A binder for this site on a SinR family protein from Acinetobacter has to cover a surface of mixed character. Aliphatic and aromatic side chains from the target's strands and helices lie beside asparagine, serine and backbone groups, and burying such polar groups usually costs energy unless they find hydrogen-bond partners.

The target sequence is: MNFLIIYNTPHKQNLIEIDKLIQDFEIFQRINESSWIVHSENSATLIKNELSNRMGISDSILVFEITRKWAVANAIDLGDWLEHNQ

The starting design, a 79-residue minibinder, is: SDLYEEVLEFEFPEDVDDEMVREFAEAMAEPLGPGVEVDFHDGKLTVRIRDEDEEKFEILANNVRGFVDAIISFLARQQ

Here is the predicted structure of the unmutated complex.
Amino acid sequence: MNFLIIYNTPHKQNLIEIDKLIQDFEIFQRINESSWIVHSENSATLIKNELSNRMGISDSILVFEITRKWAVANAIDLGDWLEHNQ
Amino acid sequence: SDLYEEVLEFEFPEDVDDEMVREFAEAMAEPLGPGVEVDFHDGKLTVRIRDEDEEKFEILANNVRGFVDAIISFLARQQ
């Protein structure tokens, strides 16, 4: 399963902690400072719970599954994205 | 008590699938609570934000801007 992960925080230091947690996925790509695509066999709920352990009070996280249907409808090549940033 | 309210509007690229944007918008709004309402029409995402607490209202607005800006940036990077 492929997921778009977006983390909002007023404190840029919190992005560093989240980015470290994202790097523990074997297959991921950074979109920008605060968003990533990951490949995982875990559920969106499990991923959200793991990342939420490091959340600040004013922070928020979105874990959105990118299905093959969703990717195809928007001409997104997730394989190419993930392959080029391994 | 006061009610804080704002309508945010975001333009999406022309070739974006309407159902894709709605799926994202609902996934964004649901955990933010009932004070966040979304509508996507004519390539434009409209997000209505309401809260009686000014601090919570501003946090909601910033979260919405952050999430929507991220998806728009992701879509814009496609070839």
């Amino acid at each position: 399963m492929n997921f778009l992960i977006i983390y909002n925080t007023p404190h840029k230091q919190n992005l560093i902690e989240i980015d470290k947690l994202i790097q523990d996925f074997e297959i991921f790509q950074r979109i920008n400072e605060s968003s990533w695509i990951v490949h995982s066999e875990n559920s969106a709920t499990l991923i959200k719970n793991e990342l939420s352990n490091r959340m600040g009070i004013s922070d928020s996280i979105l874990v959105f599954e990118i299905t093959r249907k969703w990717a195809v409808a928007n001409a997104i090549d997730l394989g190419d994205w993930l392959e080029h940033n391994q | 008590s006061d009610l804080y309210e704002e309508v945010l509007e975001f333009e999406f690229p022309e070739d974006v699938d309407d159902e894709m944007v709605r799926e994202f918008a609902e996934a964004m709004a649901e955990p933010l609570g009932p004070g966040v309402e979304v509508d996507f029409h004519d390539g434009k995402l409209t997000v209505r934000i309401r809260d009686e607490d000014e601090e919570k209202f501003e946090i909601l607005a910033n979260n919405v801007r952050g999430f929507v800006d991220a998806i728009i940036s992701f879509l814009a990077r496609q070839q």

All structures here are models, and all effects on binding are computed from them rather than measured.

The binder meets the target mainly through two helices. The first carries Met20 and Phe24, and the second Phe67, Ile71 and Phe74. Each variant is built on and compared with the current lead, initially the starting design. Changed residues are always the binder's, and target residues are identified as such.

After Gly66 to Thr and Phe74 to Leu, the binder is predicted to bind more loosely. Both lie in the second helix. Thr66 packs against target Asn8, which glycine only grazes. Leu74 keeps target Ile31 and Trp70 and adds Leu78, but gives up the ring's contacts with Ile37, Ile76 and Trp81. Binder Arg77 and Gln78 also lose contacts, suggesting that leucine fills this broad hydrophobic patch poorly.

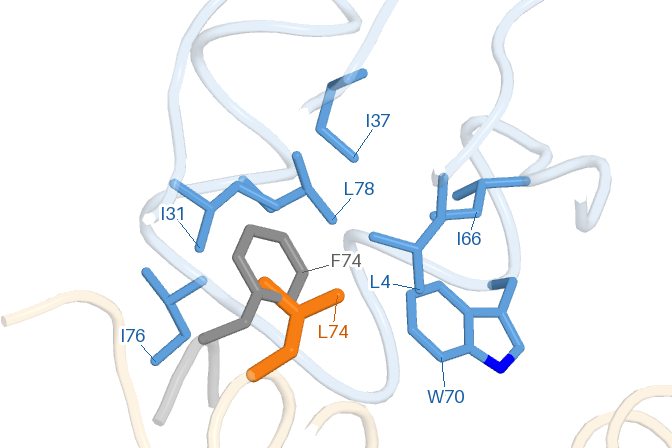
Phe74 to Leu among target Ile31, Ile37, Trp70 and Ile76, with the old side chain gray, the new one orange and target residues blue. Only one of the repeated predictions is pictured each time, with dashes for its possible hydrogen bonds; the discussion ignores those that don't recur across predictions.

With Glu23 to Ala and Phe67 to Tyr, the binder is expected to bind less tightly. Ala23, in the first helix, still touches target Phe64, while Tyr67 adds hydrogen bonds to target Ser60 and the Ile61 backbone. However, binder Asp17 leaves target Ala73, and binder Met20 loses its backbone hydrogen bond to target Trp70. These losses may outweigh the gains.

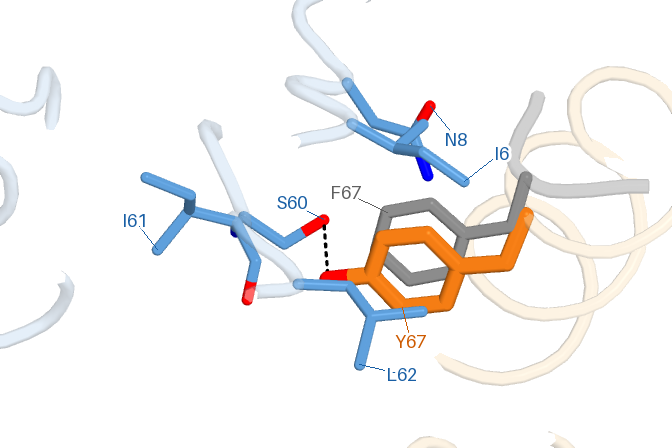
Phe67 to Tyr beside target Ile6, Asn8, Ser60, Ile61 and Leu62.

In the variant carrying Met20 to Ile and Phe74 to Leu, the predicted interaction is weakened. No reliable complex emerges, so the new contacts are unknown. Both original residues pack against target Trp70, and shorter, branched replacements may struggle to enclose its indole ring.

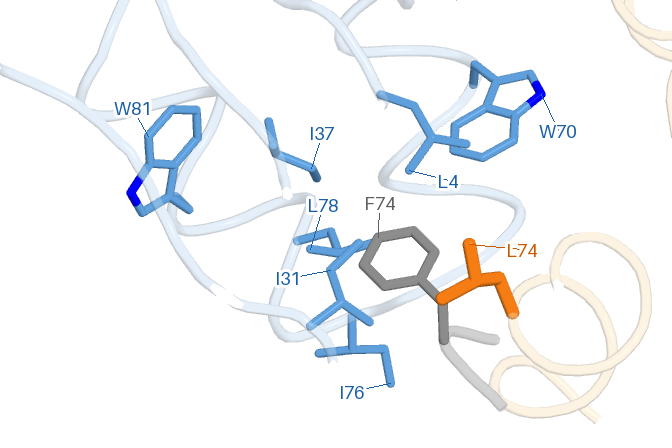
Phe74 to Leu near target Ile31, Ile37, Trp70 and Trp81.

After Phe67 to Val and Phe74 to Leu, the binder is predicted to bind far more loosely, and its placement is uncertain. Phe67 ordinarily spans target Ile6, Asn8 and Ser60 through Leu62. Removing both rings plausibly leaves too little bulk along the second helix.

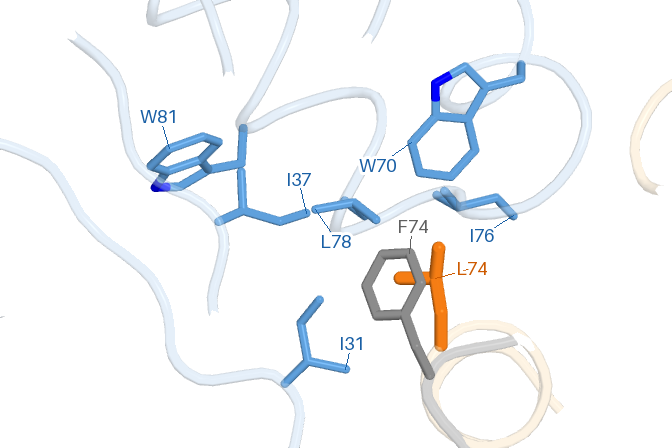
Phe74 to Leu with target Ile31, Ile37, Trp70 and Ile76.

With Phe67 to Met and Phe74 to Tyr, the binder is expected to bind much less tightly. The model again settles on no dependable arrangement. Methionine lacks the flat face of a ring, and tyrosine would bring a hydroxyl among the target's isoleucines and tryptophans; either could be responsible.

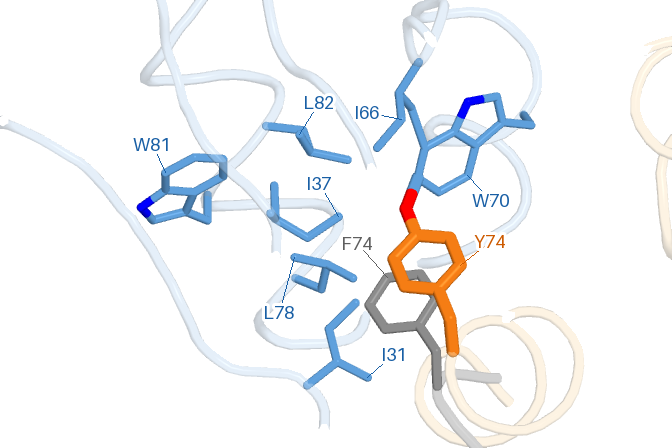
Phe74 to Tyr among target Ile31, Ile37, Trp70 and Trp81.

In the variant combining Asn62 to Ser and Phe67 to Tyr, the predicted interaction is strengthened, and this becomes the current lead. Position 62, in the second helix, only brushes target Asn8 before and after. Tyr67 retains the ring's packing and bonds to target Ser60 and the Ile61 backbone, this time with no losses elsewhere. Tyrosine seems suited to this boundary between hydrophobic and polar surface, although its earlier pairing with Ala23 shows that the accompanying change matters.

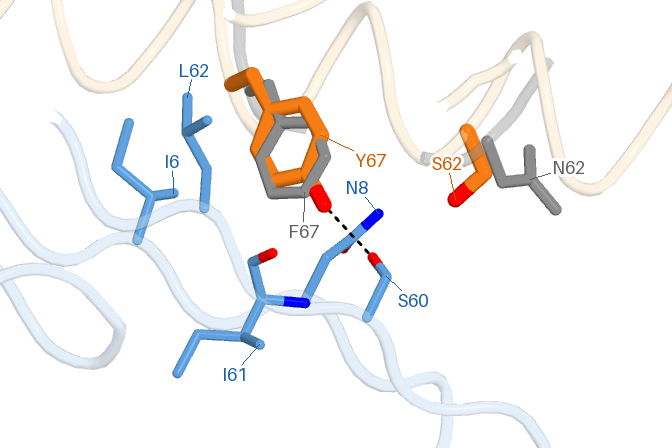
Phe67 to Tyr and Asn62 to Ser with target Ile6, Asn8, Ser60 and Ile61.

After Glu23 to Tyr and Tyr67 to Trp, the computed binding is far looser, with no trustworthy pose. In the current lead, Glu23 merely skirts target Phe64 and Trp70. Tryptophan removes the hydroxyl that reaches target Ser60, and either enlarged side chain could crowd the interface.

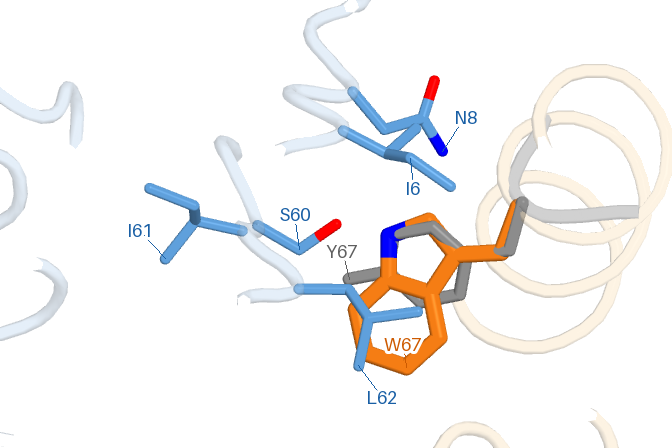
Tyr67 to Trp, laid onto the earlier design's pose, beside target Ile6, Ser60 and Leu62.

With Asp17 to Tyr and Glu23 to Tyr, the binder is expected to bind much less tightly. Asp17, in the loop before the first helix, rests on target Ala73 and bonds through its backbone to target Asn74. Two bulky rings may not fit along this edge, but the complex is too uncertain to show it.

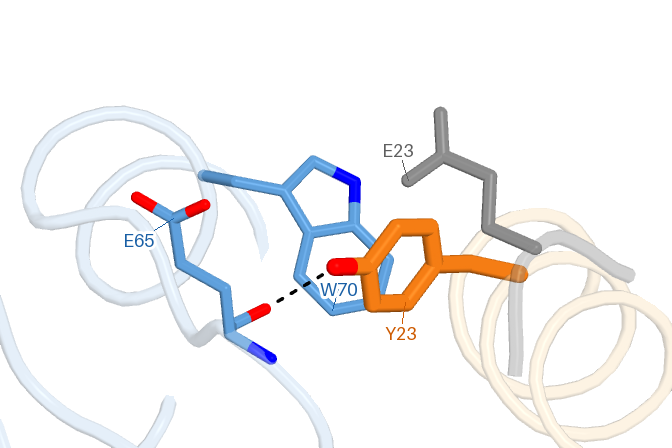
Glu23 to Tyr near target Glu65 and Trp70.

In the variant with Phe24 to Ile and Met28 to Ile, the predicted interaction is greatly weakened, and no consistent binding mode appears. Phe24 covers target Ile6, Leu62 and Phe64, while Met28 hardly reaches Leu62. Losing the ring is a plausible cause, though two beta-branched residues could also strain the first helix.

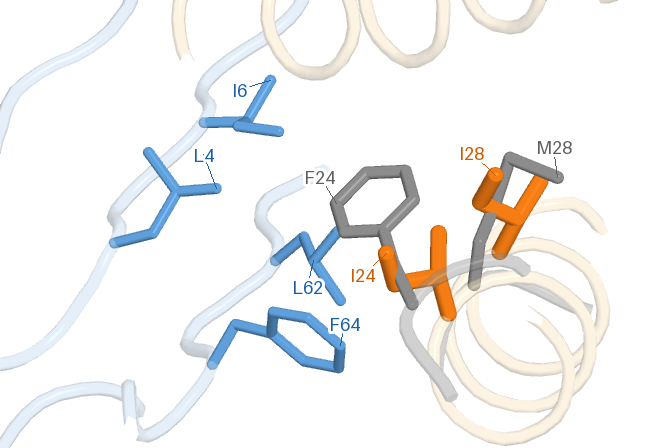
Phe24 to Ile and Met28 to Ile facing target Leu4, Ile6, Leu62 and Phe64.

After Met20 to Phe and Arg77 to Phe, the binder is predicted to bind more loosely. Phe20 packs on target Phe64 and Trp70 but loses the backbone hydrogen bond to the latter. Phe77, late in the second helix, trades target Trp81 for Gln29 and Ile31. Binder Ile71, Phe74 and Gln78 each lose a tryptophan contact, suggesting that the added rings disturb existing packing.

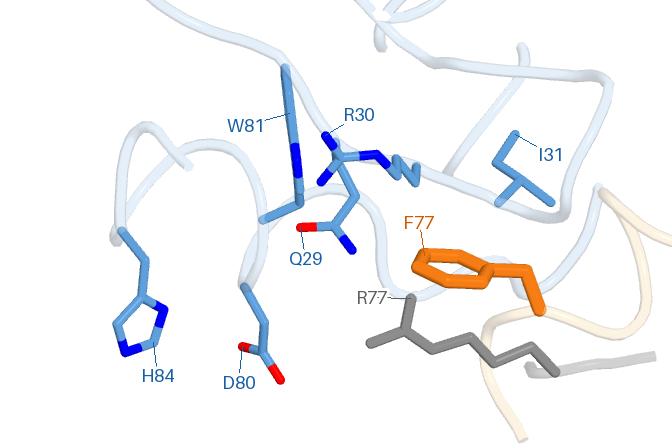
Arg77 to Phe near target Gln29, Ile31 and Trp81.

With Asp53 to Ser and Gln78 to Met, the binder is expected to bind much more tightly, and both changes pass into the current lead. Position 53 lies in a loop and makes no persistent target contact in either form. Met78, ending the second helix, meets target Ile76 and Trp81 as glutamine does, while binder Phe74 loses Trp81. Replacing an amide with a nonpolar thioether should suit these neighbors, although a contribution from Ser53 cannot be excluded.

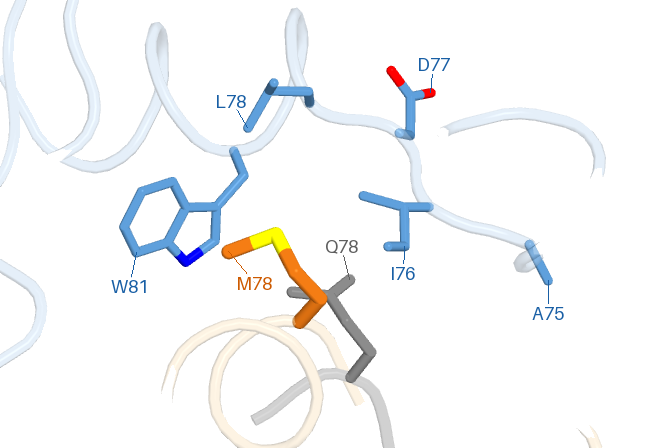
Gln78 to Met beside target Ile76, Leu78 and Trp81.

In the variant carrying Ala27 to Met and Tyr67 to Leu, the predicted interaction is greatly weakened, and the binder's position is unresolved. Leucine offers neither ring nor hydroxyl to the target surface around Ile6 and Ser60. Methionine may also be too long where alanine, in the first helix, already touches target Phe64.

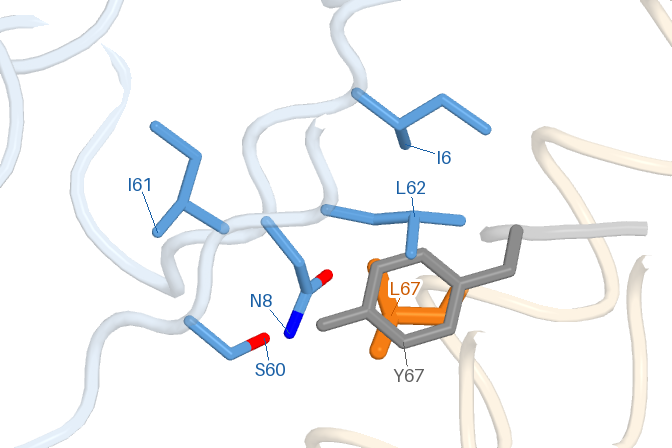
Tyr67 to Leu with target Ile6, Ser60, Ile61 and Leu62.

After Met20 to Val and Ile71 to Phe, the modelled binding is far looser. Val20 packs on target Trp70 and Asn74 but lacks the backbone hydrogen bond to Trp70. Phe71 keeps target Trp70 and loses Leu4, while binder Asp17 and Phe74 leave target Ala73 and Ile76, respectively. The fit around the indole appears sensitive to side-chain shape.

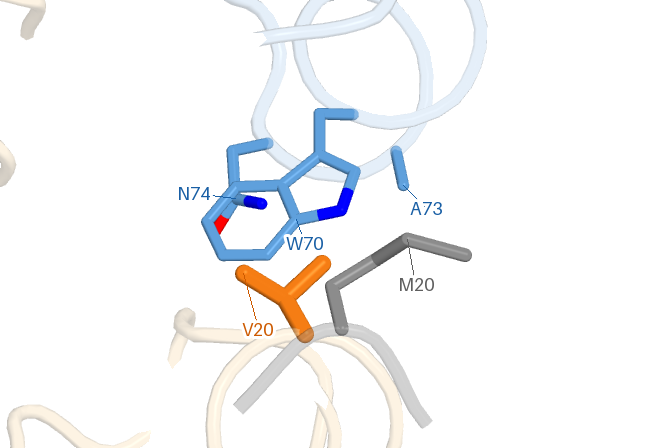
Met20 to Val beside target Trp70, Ala73 and Asn74.

With Ala27 to Val and Ala70 to Gly, the binder is expected to bind about as tightly, and the current lead stands. Val27 maintains the contact with target Phe64. Gly70, in the second helix, largely loses alanine's packing on target Ile6, and binder Phe74 exchanges target Ile31 for Leu4. Both changes may be tolerated, or their effects may cancel.

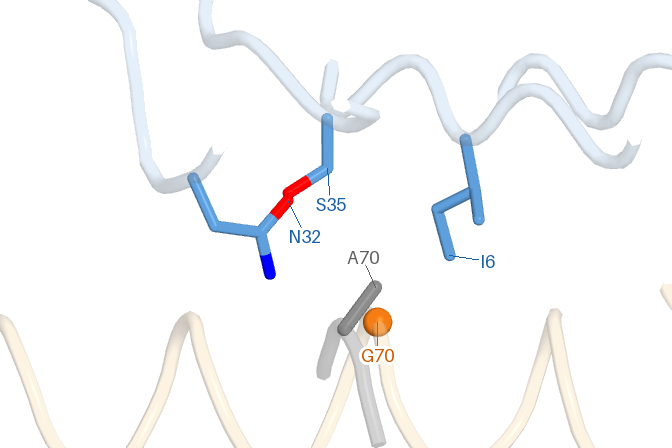
Ala70 to Gly near target Ile6, Asn32 and Ser35.

In the variant combining Gly66 to Ala and Arg77 to Asp, the predicted interaction is weakened. Ala66 packs on target Asn8, and binder Ser62 gains a hydrogen bond there. Asp77, however, loses the bonds that arginine makes in the current lead to the backbone of target Arg30 and Ile31. A short carboxylate cannot replace that long hydrogen-bond donor, which may explain the decline.

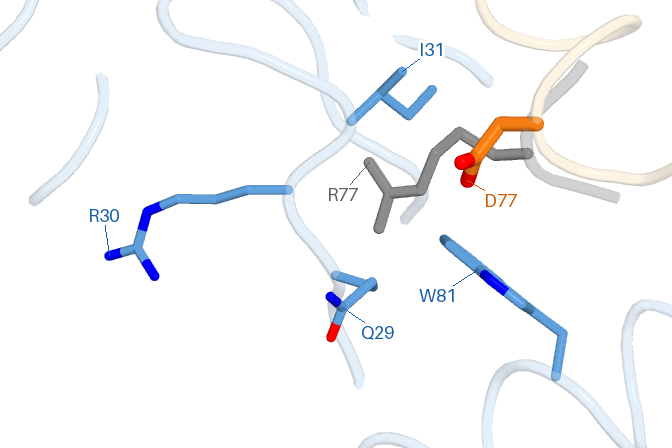
Arg77 to Asp near target Gln29, Arg30, Ile31 and Trp81.

After Ala27 to Val and Gly66 to Thr, the binder is predicted to bind tighter, and this variant becomes the current lead. Val27 again rests on target Phe64. Thr66 both packs against and hydrogen-bonds to target Asn8, which also bonds to the side chains of binder Ser62 and Asn63. Tyr67 relinquishes target Asn8 and its bond to the Ile61 backbone. The polar network plausibly helps, although threonine forms no such bond in its earlier pairing with Leu74, and valine may share the credit.

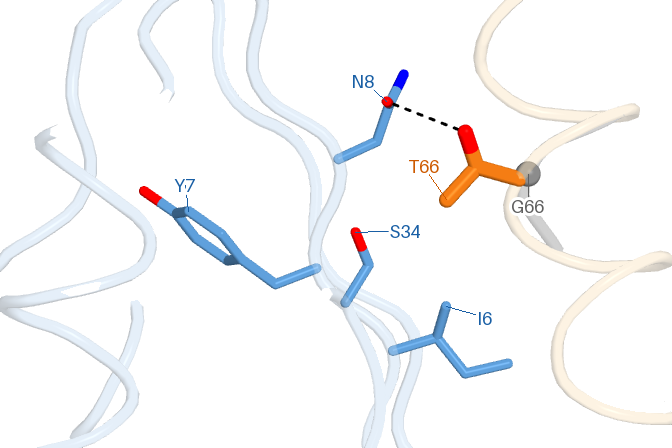
Gly66 to Thr beside target Ile6, Tyr7, Asn8 and Ser34.

With Glu23 to Asp and Tyr67 to Phe, the binder is expected to bind less tightly. Asp23 stays peripheral, just grazing target Phe64. Phe67 preserves packing on target Ile6, Ile61 and Leu62 but cannot hydrogen-bond to Ser60. This is consistent with a useful hydroxyl, though the shortened acid may also contribute.

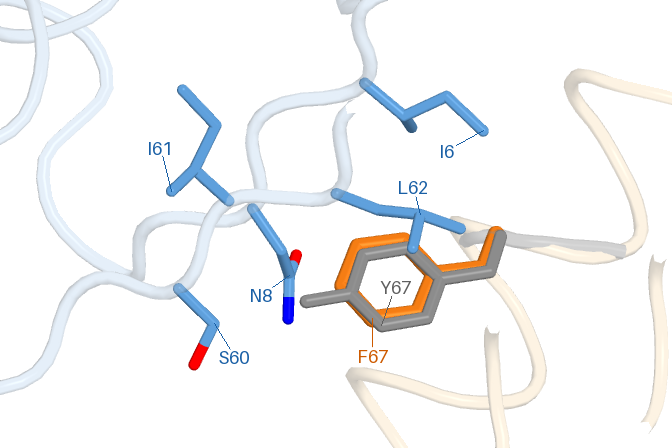
Tyr67 to Phe with target Ile6, Ser60, Ile61 and Leu62.

The best design overall carries Ala27 to Val, Asp53 to Ser, Asn62 to Ser, Gly66 to Thr, Phe67 to Tyr and Gln78 to Met. Its interface is modelled with confidence, and it is predicted to bind far more tightly than the starting design.

Its sequence is: SDLYEEVLEFEFPEDVDDEMVREFAEVMAEPLGPGVEVDFHDGKLTVRIRDESEEKFEILASNVRTYVDAIISFLARMQ

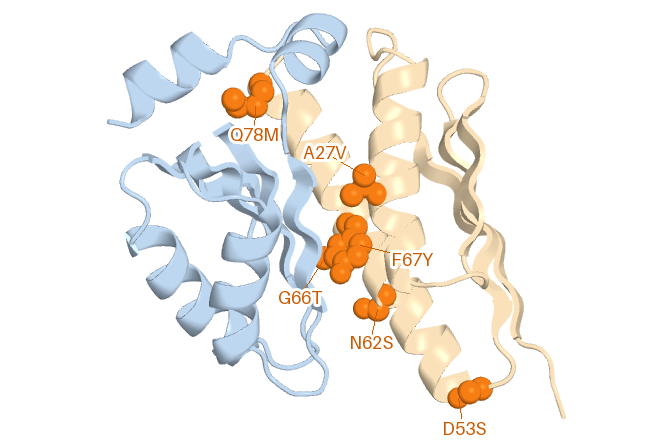
The final complex, with the target pale blue, the binder pale orange and side chains that differ from the start as orange spheres.

The predictions favor a binder anchored by three aromatic residues: Phe24 over target Ile6, Leu62 and Phe64, Phe74 in the hydrophobic patch around target Ile31 and Trp70, and Tyr67 with its hydroxyl at target Ser60. They also favor Met20 and Ile71 against target Trp70, a compact nonpolar residue at 27, and methionine at 78 against target Ile76 and Trp81. Polar contacts complete the interface, with Ser62, Asn63 and Thr66 around target Asn8 and Arg77 reaching the target backbone. Because every change is tested in a pair, these preferences remain inferences. They argue against replacing the anchor rings with aliphatic side chains, introducing rings at 17, 20, 23, 71 or 77, shortening Met20 or Glu23, and placing an acid at 77.